Student: The target is bacterial aspartate 1-decarboxylase: MFRTMLKSKIHRATVTQADLHYVGSVTVDEDLLDAADLLPGEQVAIVDITNGARLETYVIPGRRGSGVIGINGAAAHLVHPGDLVILISYGQMDDAEARAYRPKVVHVDADNKIVELTADPTTAAPGTAGAPVPNPLAATPA

The starting nanobody, numbered sequentially like the target, is: EVQLVESGGGVVQPGGSLRLSCVASRISVRNRYMAWYRQTPGNQRDWLATILKGDRTQYADSVKGRFTVSRDNAKNTVYLQMNSLRPEDTALYYCRDLDDGYWGQGTLVTVSS

Tutor: All the structures and binding effects here are computed predictions, not laboratory measurements.

Student: What is your verdict on Y33K, D99Y and D100M together in the binder: a help, a hindrance, or neither?

Tutor: A predicted hindrance. In the starting design, Y33 in CDR1 rests against target A35 and L117. In CDR3, D99 grazes target L117 and D100 forms a salt bridge with target R102. The mutant gives up an aromatic ring and that charge pair, and has no reliable pose. No single change can be blamed.

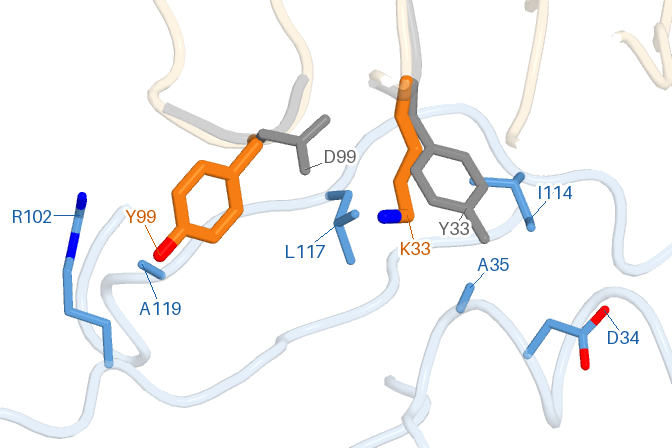
Y33K and D99Y overlaid on the parent's pose near target A35, R102 and L117, with old side chains gray, new ones orange and target residues blue. Each close-up shows one of several predicted models, with close polar atoms joined by dashes; the discussion ignores those that don't recur across predictions.

Student: Does Y33E alone weaken or strengthen the association?

Tutor: It is predicted to weaken it, and the binder's placement becomes uncertain. Target A35 and L117 are nonpolar, so a charged glutamate is probably a poor substitute for the ring that covers them.

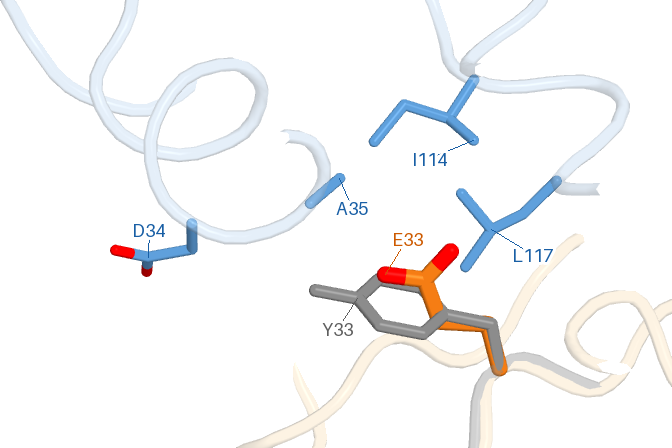
Y33E overlaid on the parent's pose, with target D34, A35, I114 and L117.

Student: Will the target be bound less tightly after Y33R, D99W and D100L?

Tutor: Yes, less tightly, by prediction. Again a charge replaces the ring at 33, and leucine cannot pair with target R102 as D100 does. With no trustworthy pose, I cannot separate those effects from that of the bulky tryptophan.

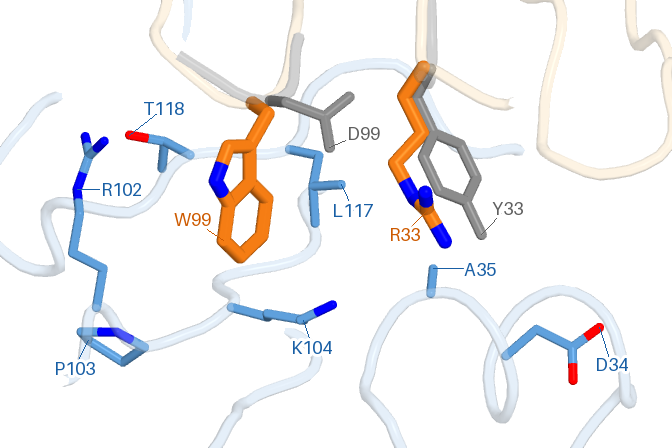
Y33R and D99W overlaid on the parent's pose near target A35, R102 and L117.

Student: What does R56K do to the binder's affinity?

Tutor: It lowers the predicted affinity. R56 in CDR2 makes a salt bridge with target D31 and lies against target R64, despite their like charges. Lysine keeps the charge, yet the mutant has no dependable pose. Arginine's longer reach and flat guanidinium group may be what suits this spot.

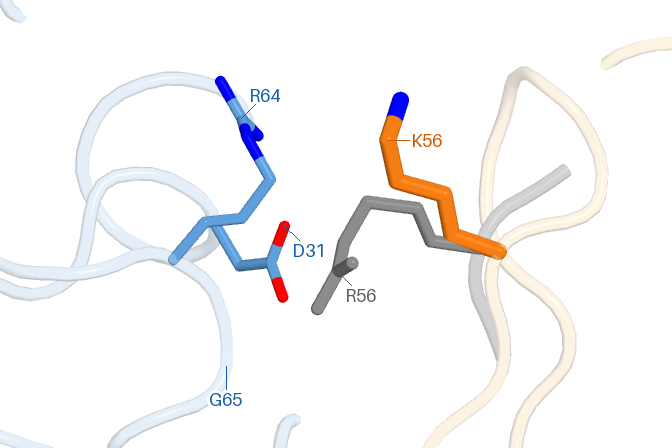
R56K with target D31, R64 and G65.

Student: Does binding rise after D99V?

Tutor: Yes, predicted binding rises. Aspartate only brushes target L117, and valine only brushes L117 and R102, so the contacts explain little. Perhaps an uncharged residue is easier to accommodate beside the leucine. D99V joins the parent sequence.

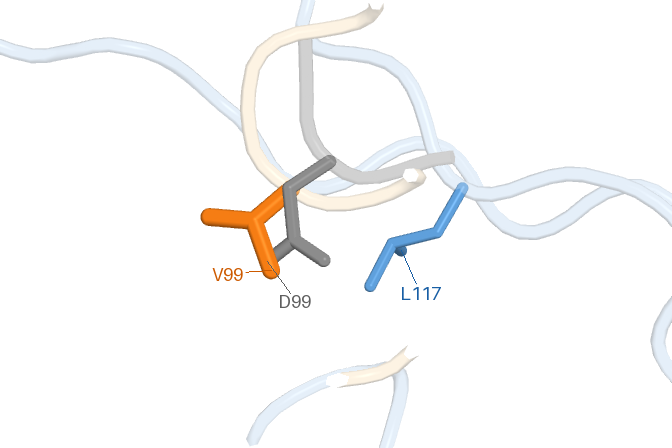
D99V beside target L117.

Student: What's the binding outcome of R30I, N31G and V99D?

Tutor: A predicted reduction. Binder positions 30 and 31 in CDR1 make no lasting contact before or after, and position 99 returns to an aspartate skimming target L117. Undoing D99V is a plausible cause, though the CDR1 changes could also affect loop shape.

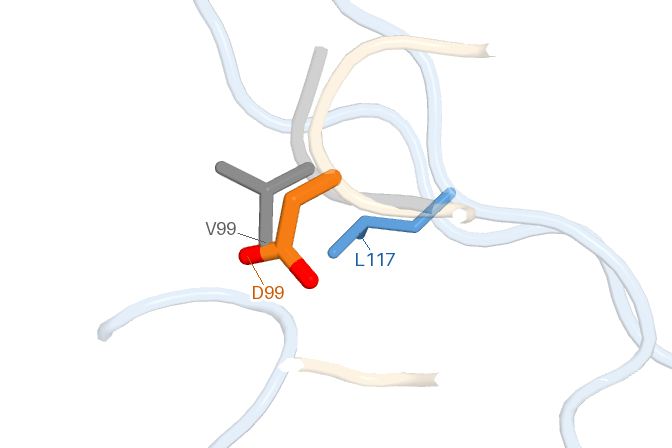
V99D beside target L117.

Student: Is R96K a help, a hindrance, or neither?

Tutor: Neither, really, in the predictions. This CDR3 residue forms a salt bridge with target E116 as either arginine or lysine, so the exchange that costs binding at 56 is tolerated here. The parent sequence keeps R96.

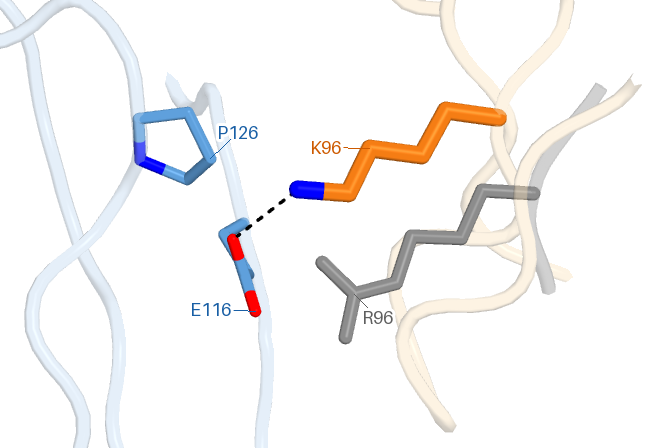
R96K with target E116 and P126.

Student: Does Y33K by itself weaken or strengthen the association?

Tutor: It weakens the predicted association greatly. The tyrosine's contact with target A35 and L117 gives way to no clear binding arrangement. Since both lysine and glutamate do poorly, the problem is probably losing the ring or introducing a charge of either sign.

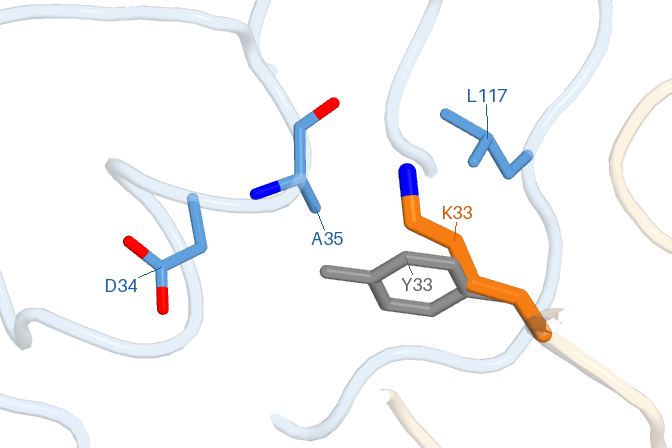
Y33K overlaid on the parent's pose, with target D34, A35 and L117.

Student: Will the target be bound less tightly after L98T?

Tutor: No, it is predicted to be bound much more tightly. L98 in CDR3 leans on target E116 and L117. Threonine still touches E116 and adds a hydrogen bond to the L117 backbone. Elsewhere, binder Y33 gains contact with target I114, and binder T50 now touches target V115 and hydrogen-bonds to its backbone, while framework Y37 loses its bond to that backbone.

These target residues belong to a strand, and a smaller, polar side chain may let the binder settle better along it. L98T joins the parent sequence.

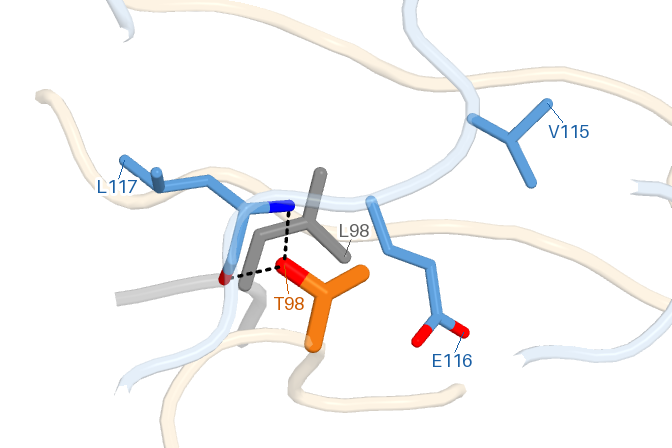
L98T with target V115, E116 and L117.

Student: What does A35Y in the binder do to affinity?

Tutor: It sharply lowers the predicted affinity. This CDR1 alanine hardly reaches target V115, whereas tyrosine presses against V115 and E116 and hydrogen-bonds to the L117 backbone. Binder Y37 also regains its bond to V115. But binder T50 loses its hydrogen bond and packing with V115, and Q58 in CDR2 loses its packing with target I114. The large ring seems to make its own contacts at the expense of CDR2's fit.

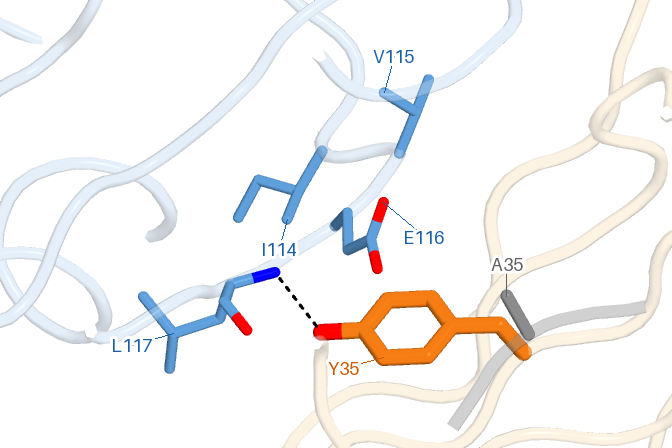
Binder A35Y with target I114, V115, E116 and L117.

Student: Does binding rise after T50V?

Tutor: No, predicted binding falls steeply. T50 in CDR2 hydrogen-bonds to the backbone of target I114 and V115. Valine has nearly the same shape and still touches V115, but lacks the hydroxyl for those bonds. Binder W47, L52 and Q58 also lose packing with target K113, D31 and I114, respectively. The hydroxyl probably anchors this stretch to the strand.

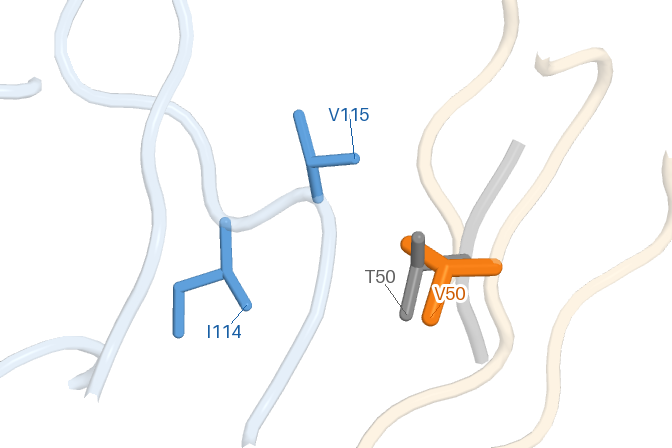
T50V with target I114 and V115.

Student: What's the binding outcome of L52I?

Tutor: No meaningful shift is predicted. Both side chains at this CDR2 position sit against target D31 and I114. Binder T50 loses its hydrogen bond to I114 without evident cost, so not every individual bond is decisive. L52 stays.

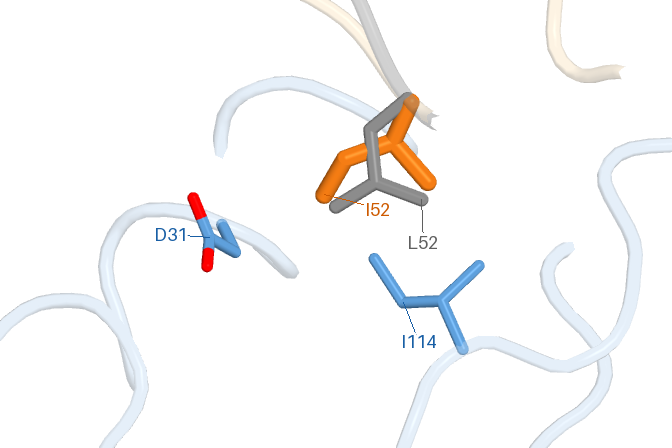
L52I with target D31 and I114.

Student: And your verdict on V99T: a help, a hindrance, or neither?

Tutor: Neither, as modelled. In the current parent sequence, the backbone of V99 hydrogen-bonds to the backbone of target L117 and A119. Threonine preserves that pairing, which likely explains why it makes so little difference. V99 stays.

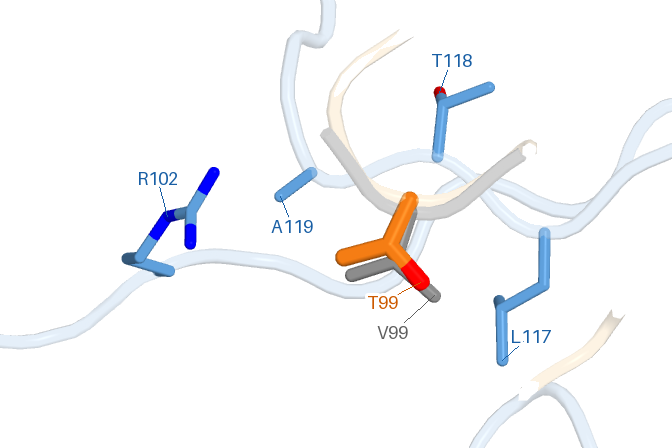
V99T with target R102, L117, T118 and A119.

Student: Do S28T, A35I and G54N together weaken or strengthen the association?

Tutor: They strengthen the predicted association. Position 28 in CDR1 has no steady contact either way. Binder position 35 goes from grazing target V115 to nestling against E116. In CDR2, N54 hydrogen-bonds to target D31, where glycine had no lasting contact.

Binder Y33 gains a hydrogen bond to the backbone of target A35 but loses contact with I114. Binder Y37 bonds to the V115 backbone instead of E116 and leaves target P126, while binder V99 gains contact with E116. Isoleucine may fill space without the crowding suspected for tyrosine, but no change can be credited alone. All three join the parent sequence.

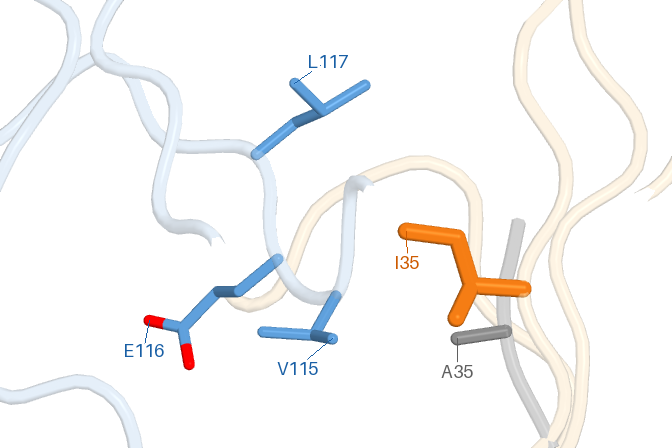
Binder A35I with target V115, E116 and L117.

Student: Will the target be bound less tightly after T98S?

Tutor: Yes, far less tightly, according to the prediction. T98 now only skims target L117 and serine lies closer against it, so the local contact does not explain the loss. Binder Y37 and R96 gain polar contacts with target E116, but Y33 and N54 lose their hydrogen bonds to target A35 and D31, and V99 loses contact with E116. With leucine and serine both faring worse, threonine's small, branched shape may be what positions CDR3.

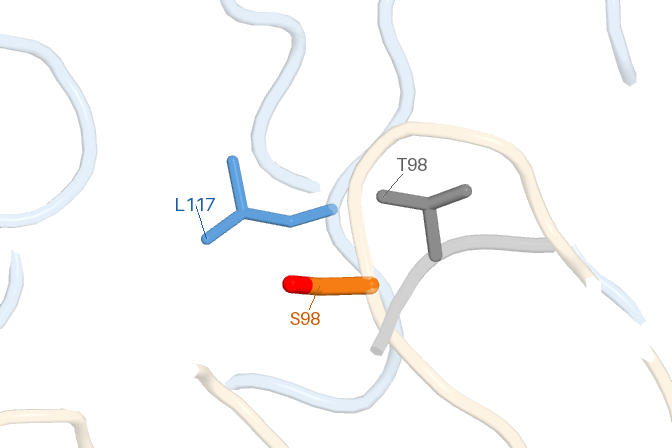
T98S beside target L117.

Student: What does Y33R alone do to affinity?

Tutor: It greatly lowers the predicted affinity. Y33 here covers target A35 and L117 and hydrogen-bonds to the A35 backbone. Arginine can donate hydrogen bonds too, yet yields no convincing pose, again suggesting that this patch suits an uncharged ring.

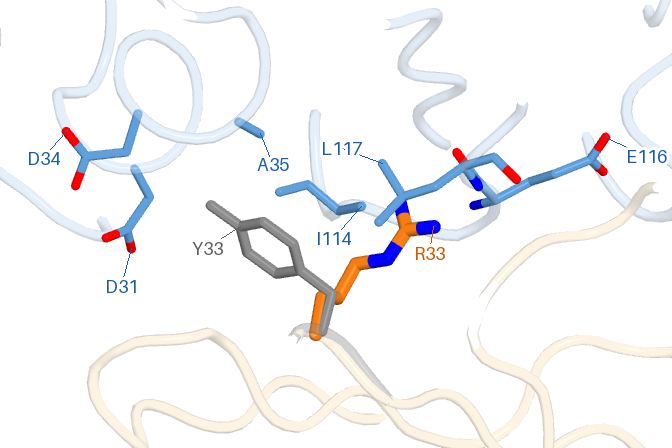
Y33R overlaid on the parent's pose near target D34, A35 and L117.

Student: Which design comes out best overall?

Tutor: The one carrying S28T, A35I, G54N, L98T and D99V. It has a confidently modelled interface and is predicted to bind far better than the start.

Its sequence is: EVQLVESGGGVVQPGGSLRLSCVASRITVRNRYMIWYRQTPGNQRDWLATILKNDRTQYADSVKGRFTVSRDNAKNTVYLQMNSLRPEDTALYYCRDTVDGYWGQGTLVTVSS

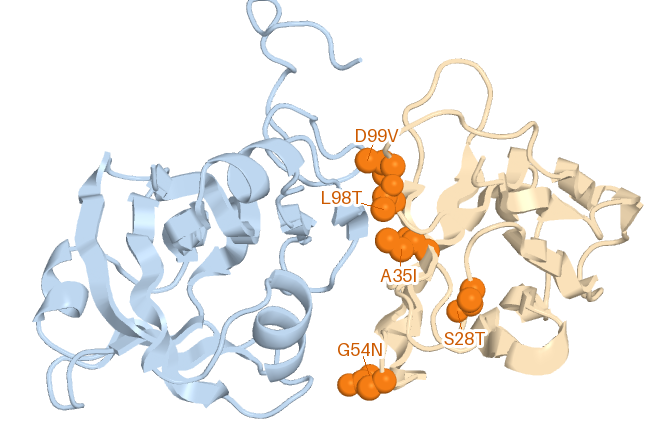
The final complex, with the target pale blue, the binder pale orange and side chains that differ from the start shown as orange spheres.

Student: So what does this target want from a binder?

Tutor: The predictions favor a close fit along target residues 113 to 119, with hydrogen bonds to their backbone. Binder Y37, T50, Q58, Y59, V99 and D100 supply these in the final design, while W47 rests on target K113 and V115. Position 50 favors threonine's hydroxyl, 98 favors threonine over leucine or serine, and 99 accepts valine or threonine.

Around that strand, they favor tyrosine at 33 over target A35 and L117, and arginine at 56 for target D31. Position 52 takes leucine or isoleucine, and 96 takes arginine or lysine. I35, N54 and the pairing of D100 with target R102 all feature in the best design, but none is tested alone.

The predictions argue against a charge at binder position 33, tyrosine at 35, valine at 50, lysine at 56 and aspartate at 99. They also suggest that a new contact is worthwhile only if the neighboring residues keep their fit.